Nanobody design against a DUF2442 domain-containing protein

The target is a DUF2442 domain-containing protein from unclassified Candidatus Hydrogenedentes.

Target sequence: MIRIVEAKAHDDYTVSLVFEDGVQGVVDLSHLKDKGLFHAWSDKTFFLSLQLGGDGALRWGEDIEICPDALYLRVTGKTPEDLFSIPIPETTHA

Starting nanobody, numbered sequentially along the chain: QVQLQESGGGLVQAGGSLRLSCAASGSTVSNNMVGWYRQAPGKQREFVAISYREYTKYAGSVKGRFTISRDNAKNTVYLQMNSLEPEDTAVYYCNVHQNWLRYWGQGTQVTVSA

Modelled complex:
């Protein structure tokens, strides 16, 4: 639900991010590079080919998409519940 | 391996209703962020709804008309769509966020005729 509006990958497996609410930060993704689908990042050119998807998520090729909410939580130190725990309720069931 | 399977799309007249289903395997809907996005021809995929535990959030364009829900016993996510408009015509995708990755289903077509 949170959208990234600017992103740039770097040679050290970090990504610079700007979110639609103005939050900015750098996230180190190097701990993922040997896990599952992220093995594809062993090709540094592929990692640097990072694209920003139309829904504001980070994408590498067709198979790797990192959730922008996960990146927002890493940058801000917030919990998943913090994304929803607004003092004024936004939505209800029914 | 996470797999998602959408169903329930189809052709409906404006003002009608549809209920979409998304059966998940390899992931649990009860412990993960789950949601619905849609993509119309020539447009980017856009947020529709998201659910995490007891929390929900909707895009402004669908608020009050669409309801996301889960059946944790069936490991299935639903999208109830009421008061459909031609602008709701799109391929609807469910997703799950697990271990940094966002996984998508193959999508189900919803077509709303005037």
């Amino acid at each position: 639900m949170i959208r990234i509006v600017e992103a740039k990958a770097h040679d050290d497996y970090t990504v610079s991010l700007v979110f639609e609410d103005g939050v900015q930060g750098v996230v180190d993704l190097s701990h993922l590079k040997d896990k599952g689908l992220f093995h594809a990042w062993s090709d540094k050119t592929f990692f640097l080919s990072l694209q920003l998807g139309g829904d504001g998520a980070l994408r590498w090729g067709e198979d790797i998409e990192i959730c922008p909410d996960a990146l927002y939580l890493r940058v801000t130190g917030k919990t998943p519940e913090d994304l929803f725990s607004i003092p004024i309720p936004e939505t209800t069931h029914a | 391996q996470v797999q998602l399977q959408e169903s329930g799309g189809g052709l409906v007249q404006a003002g009608g209703s549809l209920r979409l289903s998304c059966a998940a395997s390899g992931s649990t809907v009860s412990n993960n962020m789950v949601g619905w996005y849609r993509q119309a021809p020539g447009k980017q995929r856009e947020f529709v709804a998201i659910s995490y535990r007891e929390y929900t959030k909707y895009a402004g364009s669908v608020k009050g008309r669409f309801t996301i829900s889960r059946d944790n016993a069936k490991n299935t996510v639903y999208l109830q769509m009421n008061s459909l408009e031609p602008e709701d015509t799109a391929v609807y995708y469910c997703n799950v966020h697990q271990n940094w990755l966002r996984y998508w289903g193959q999508g189900t077509q919803v077509t709303v005729s005037a």

All structures and effects here come from comparing computed models, and none is measured.

The mutant with M33W and K57F is a predicted loss for binding. In CDR1, Trp33 keeps the methionine's contact with target Pro80 and trades Leu83 for Phe84. In CDR2, Lys57 lies against target Met1 and Phe84, while Phe57 reaches only Phe84. Binder Tyr55 gains a hydrogen bond to target Glu81, but binder Tyr37 loses one to the Met1 backbone. A weaker hold on the target's N-terminus may explain the loss. The starting sequence remains the working design.

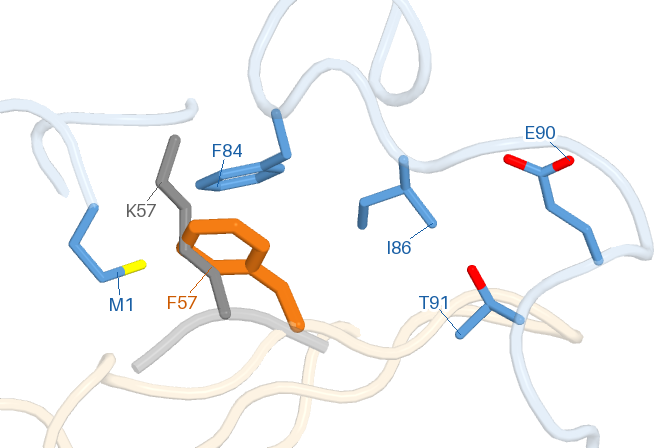
K57F near target Met1, Phe84 and Ile86, with the old side chain in gray, the new one in orange and target residues in blue. The close-ups each come from a single predicted structure, whose polar contacts are dashed; the text goes by what most predictions agree on, which may be fewer bonds.

Y52L with W100N: a far worse binder, by prediction. Tyr52 in CDR2 rests on target Pro80, Glu81 and Phe84. Trp100 in CDR3 sits among target Leu29, Leu32, Ala70, Leu71 and Arg74, and shares a backbone hydrogen bond with Cys67. The mutant has no reliable placement, so its contacts are unknown. A small polar asparagine probably suits this mostly hydrophobic pocket poorly, though Leu52 may contribute too.

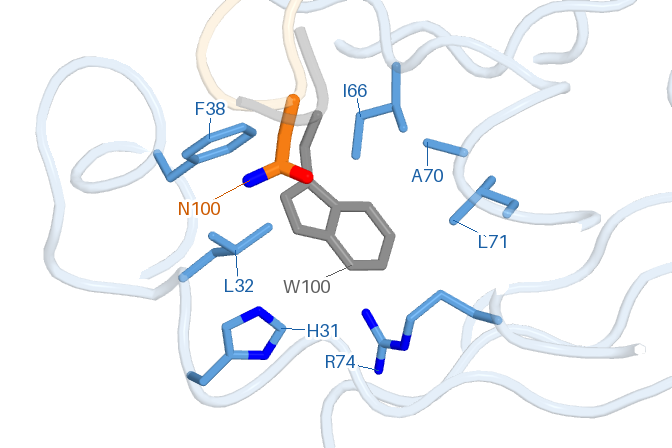
W100N with target Leu32, Ala70, Leu71 and Arg74.

The sequence containing Y55H and R102P is expected to bind much more loosely. Tyr55 in CDR2 touches target Glu81 and Phe84. Arg102 in CDR3 forms salt bridges with target Asp55 and Glu65, lies against Cys67, and hydrogen-bonds backbone to backbone with Glu65. The model cannot settle on a complex for this mutant. Proline has neither a positive charge nor a backbone NH, which makes it the likelier cause.

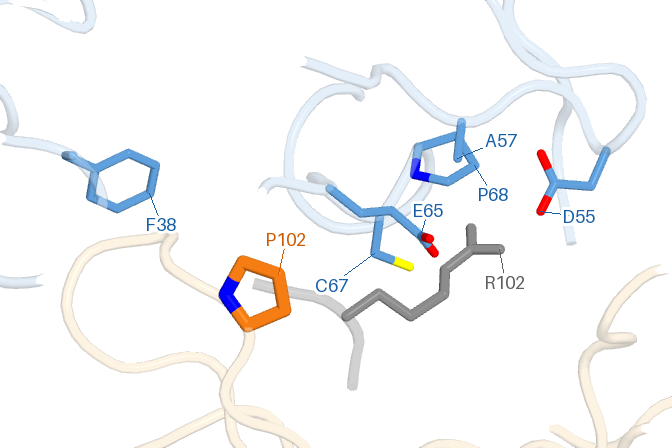
R102P with target Asp55, Glu65 and Cys67.

Combining K57A and W100S is a large modelled loss for binding, with no dependable bound position. Alanine is presumably too short to reach target Met1 and Phe84 as Lys57 does, and serine would leave the pocket around binder Trp100 largely empty. The result resembles that with Asn100, suggesting that this site needs hydrophobic bulk, although neither polar residue is tested alone.

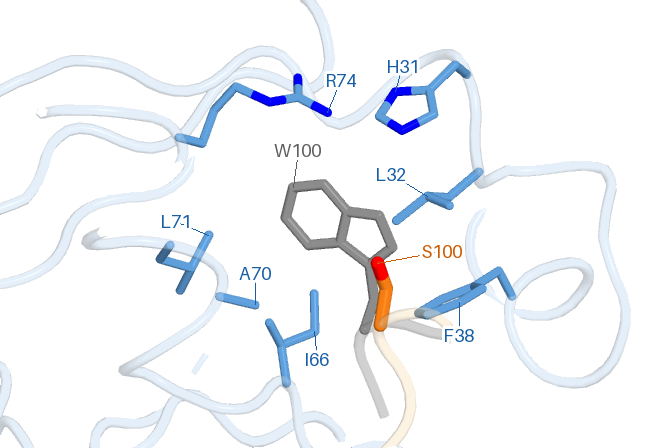
W100S, laid onto the earlier design's pose, with target Leu32, Ala70, Leu71 and Arg74.

H97Y with L101V: a worse binder in the model. Both substitutions are in CDR3. Tyr97 meets target Cys67 and Ala70 just as histidine does, and Val101 retains the leucine's contact with target Phe38. The unchanged partners leave the loss unexplained. The larger ring may be crowded, or the shorter valine may cover Phe38 less well. The working design is still the starting sequence.

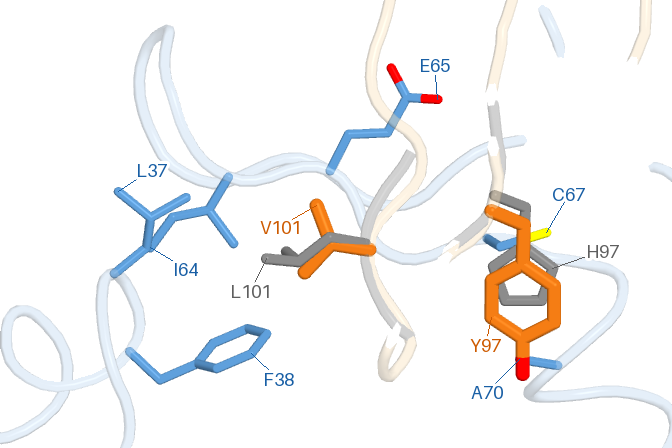
L101V and H97Y with target Phe38, Cys67 and Ala70.

The sequence containing N31I and Y55R is predicted to bind more tightly, and becomes the working design. Position 31 in CDR1 has no lasting contact as either asparagine or isoleucine. Arg55 lies against target Glu81 and Phe84, as the tyrosine does, while binder Trp104 loses its packing against target Glu65. A positive charge near Glu81 could help, but no new salt bridge appears and the contacts do not account for the gain.

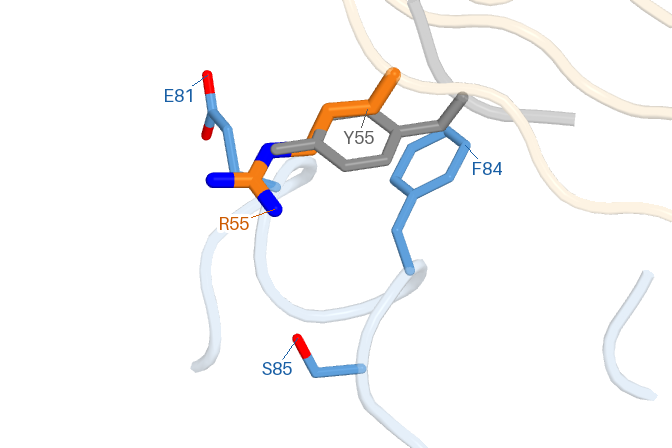
Y55R with target Glu81, Phe84 and Ser85.

The mutant carrying Y52M, R55P and N99D is a large computed loss for binding and is set aside. Binder Tyr52 and Arg55 together cover target Pro80, Glu81 and Phe84, whereas Asn99 in CDR3 only grazes target Phe38. No convincing complex emerges after the substitutions. Removing the ring at 52 and putting proline into the same loop could disrupt the CDR2 surface, and an effect of the new negative charge cannot be excluded.

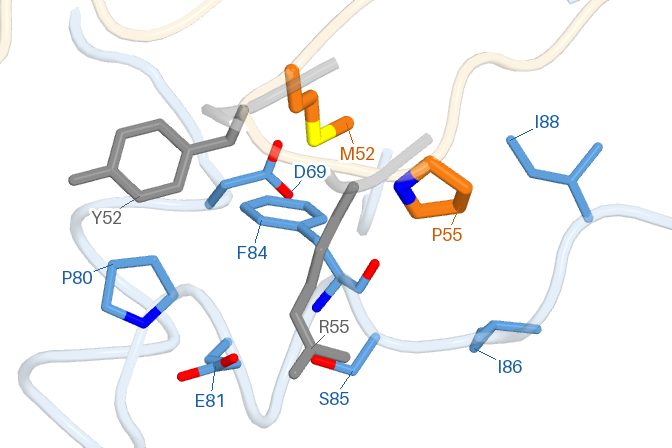
Y52M and R55P with target Pro80, Glu81 and Phe84.

R53G with R55N: a much worse predicted binder, whose position on the target is uncertain. In the working design, Arg53 in CDR2 forms a salt bridge with target Glu81, and Arg55 touches Glu81 and Phe84. The mutant removes both positive charges beside that glutamate, and glycine may also loosen the loop. Either effect could matter, and the pair is not kept.

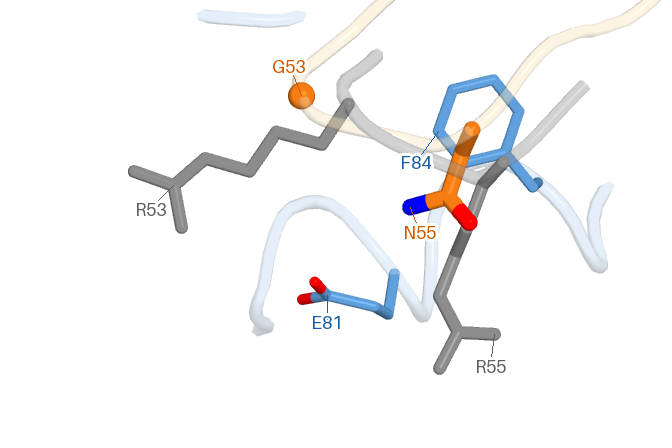
R55N and R53G with target Glu81 and Phe84.

The sequence containing H97V and Y103K binds more tightly in the model and is the new working design. Val97 keeps the histidine's contact with target Cys67 but gives up Ala70. Further along CDR3, Tyr103 has no persistent partner, whereas Lys103 hydrogen-bonds to the backbone of target Asp63. That bond may help, as may a compact side chain beside Cys67. The two contributions cannot be separated.

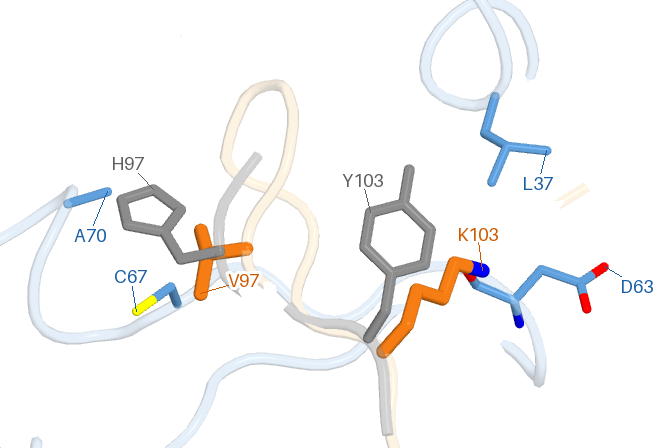
H97V and Y103K with target Asp63, Cys67 and Ala70.

Adding V97Y and R102P is a large predicted loss for binding, and leaves no trustworthy complex. Tyrosine puts a bulky ring where Val97 meets target Cys67. Proline removes the Arg102 salt bridge to target Glu65 and probably disturbs their backbone pairing. Since the earlier Tyr97 mutant still docks and neither Pro102 mutant docks reliably, the proline is the stronger suspect.

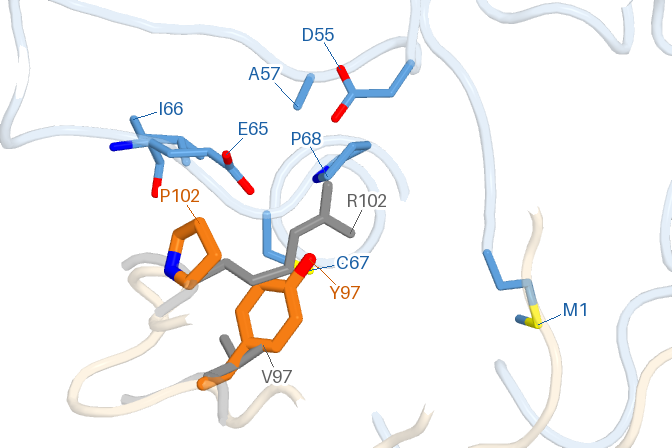
R102P and V97Y, laid onto the earlier design's pose, with target Asp55, Glu65 and Cys67.

M33L with W100L: a worse binder, as computed. Met33 rests against target Leu83, which Leu33 only brushes. Leu100 preserves the tryptophan's backbone bond to target Cys67 and its contacts with Leu32, Ala70 and Arg74, but misses Leu29 and Leu71. Framework Gln44 also loses touch with target Gly54. Leucine can evidently occupy the pocket, though thinner packing at both sites may be too costly in this combination. The working design stays as it is.

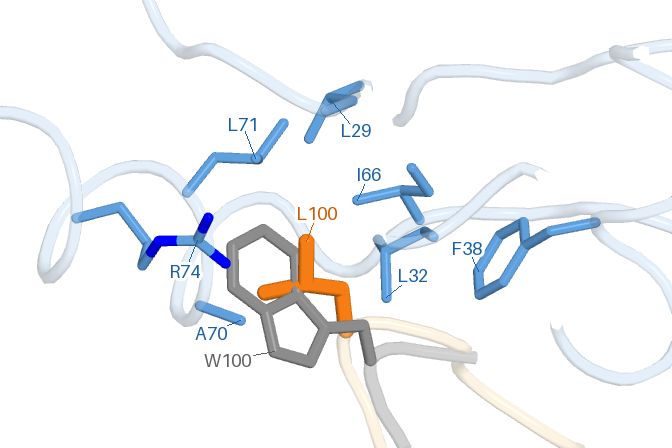
W100L with target Leu29, Leu32, Ala70, Leu71 and Arg74.

The sequence containing T56A and W100F is expected to bind with about unchanged tightness, and is not adopted. Position 56 in CDR2 only skims target Phe84, whether threonine or alanine. Phe100 loses target Leu29 and gains Ile66, keeping the tryptophan's other partners and the backbone bond to Cys67. The smaller ring appears to fill the pocket adequately here. Binder Gln44 again leaves target Gly54, so that contact seems dispensable.

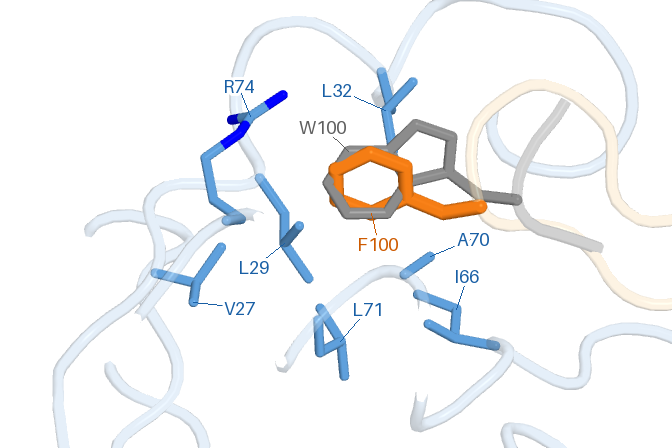
W100F with target Leu29, Leu32, Ile66, Ala70 and Leu71.

Pairing W100F with K103R is a large loss for modelled binding. Phe100 again trades target Leu29 for Ile66, and this time also misses Arg74. Arg103 lacks the lysine's hydrogen bond to target Asp63 and just grazes Leu37. Farther away, binder Tyr37 loses its bond to the target Met1 backbone, and binder Lys57 loses its Met1 contact. Because Phe100 is tolerated alongside Ala56, Arg103 or the combination is probably responsible, despite the conserved charge.

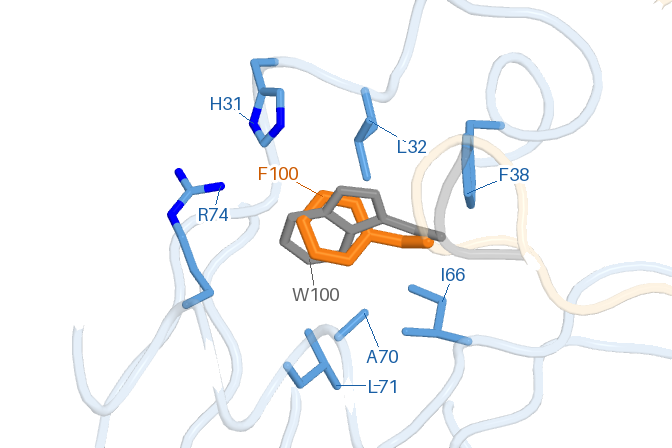
W100F with target Leu32, Ile66, Ala70, Leu71 and Arg74.

R53Y with K57F: a far worse binder in the prediction. Arg53 is only marginally in touch with target Glu81 in this working design, and Tyr53 finds no stable partner. Lys57 contacts target Met1, Phe84 and Ile88 and hydrogen-bonds to the Ile86 backbone. Phe57, whose ring cannot donate that bond, lies against Pro80, Glu81 and Phe84 instead. The nanobody shifts, gaining some packing elsewhere but losing the bond from its Tyr37 to target Met1. Both Phe57 mutants lose this bond, suggesting that lysine helps position the binder.

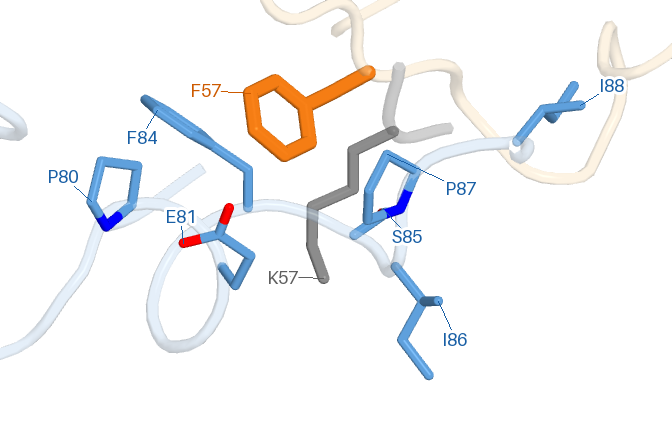
K57F with target Pro80, Glu81, Phe84, Ile86 and Ile88.

The sequence containing N99F and K103W is predicted to bind about as tightly as the working design, which is retained. Phe99, like the asparagine, makes only glancing contact with target Phe38. Trp103 exchanges the hydrogen bond to target Asp63 for packing against Leu37, and binder Lys57 gains a bond to the target Phe84 backbone. These changes may offset each other, and the Asp63 bond does not appear essential.

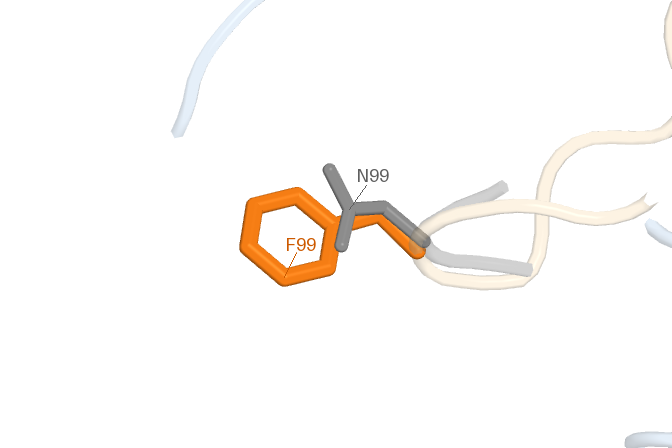
N99F, with no target residue close enough to be drawn.

The combination of M33F, R55Y and W100L is a predicted gain for binding and becomes the working design. Where Met33 touches only target Leu83, Phe33 reaches Asp69, Ala70, Leu73, Leu83 and Phe84. The restored Tyr55 covers target Pro80 and Glu81 as well as the arginine's partner here, Phe84. Leu100 gives up target Leu29 and Leu32, adds Ile66, and keeps Ala70, Leu71, Arg74 and the Cys67 backbone bond.

Around them, binder Ile50 gains target Asp69, Tyr52 gains Leu73, and Lys57 bonds to the Phe84 backbone, while Lys103 loses its bond to Asp63. Since Leu100 fares worse alongside Leu33, the broad reach of Phe33 across the target's helices is a plausible source of the gain, but no mutant isolates it.

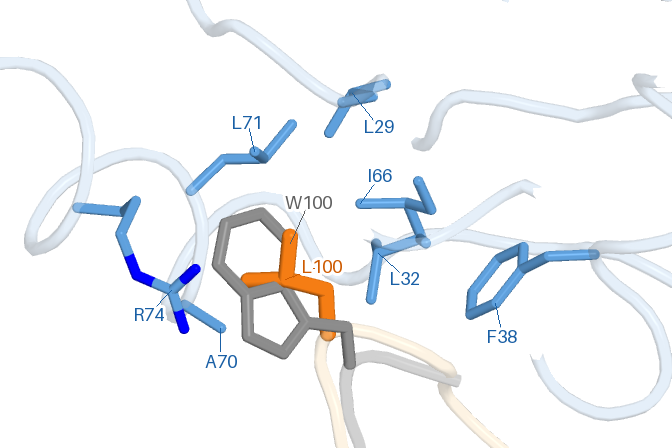
W100L with target Ile66, Ala70, Leu71 and Arg74.

Y55N with N99G: essentially no change in computed binding, so the working design stands. Asn55 keeps target Glu81 and Phe84 but loses the tyrosine's contact with Pro80, and binder Ile50 loses target Asp69. Position 99 remains peripheral, brushing target Ala70 in place of Leu32 and Phe38. Asparagine is thus tolerated at 55 here, hinting that its earlier poor result depends on Gly53 or on the different background.

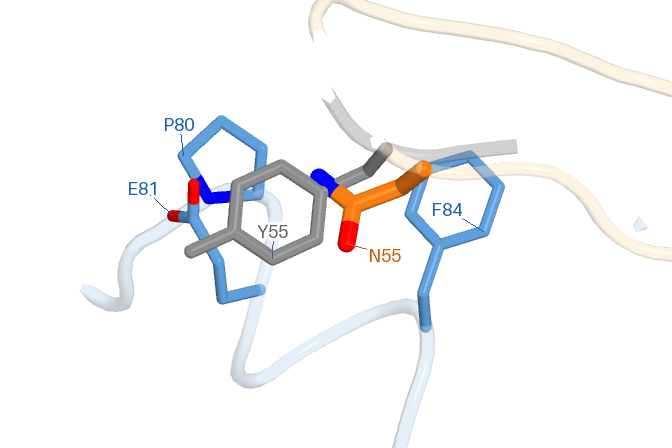
Y55N with target Pro80, Glu81 and Phe84.

The best design overall carries N31I, M33F, H97V, W100L and Y103K, with position 55 back at its original tyrosine. Its interface is modelled with confidence, and it is predicted to bind far better than the start.

Final sequence: QVQLQESGGGLVQAGGSLRLSCAASGSTVSINFVGWYRQAPGKQREFVAISYREYTKYAGSVKGRFTISRDNAKNTVYLQMNSLEPEDTAVYYCNVVQNLLRKWGQGTQVTVSA

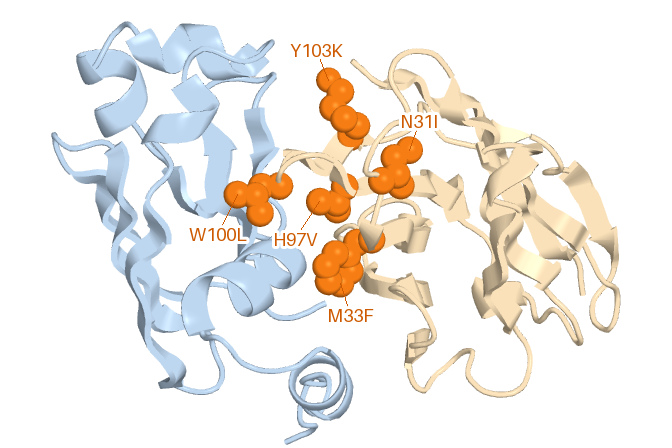
The whole final complex, with the target in pale blue, the binder in pale orange and side chains that differ from the start as orange spheres.

The predictions favor a binder that covers the target's hydrophobic surfaces and secures their edges with hydrogen bonds. In CDR3, position 100 suits a sizeable hydrophobic residue against target Ala70, Leu71 and Arg74. Tryptophan, phenylalanine and leucine can each serve, depending on the other substitutions. Binder Leu101 covers target Phe38 and Ile64, and a compact Val97 fits against Cys67. Arg102 supplies positive charge for target Asp55 and Glu65, along with backbone pairing to Glu65.

Over target Leu73, Pro80 and Phe84, the models favor the binder's aromatic Phe33 and Tyr52, supported by Ile50. Position 57 suits a long, flexible hydrogen-bond donor such as lysine, which reaches the backbone of target Phe84 and Ile86, while framework Tyr37 and Phe47 hold target Met1. Binder positions 55, 56 and 99 appear more permissive.

The predictions argue against small polar residues at 100, proline at 55 or 102, tyrosine at 97, arginine at 103, and replacing Tyr52, Arg53 or Lys57. Each of these is seen only alongside other substitutions, so its individual cost remains an inference.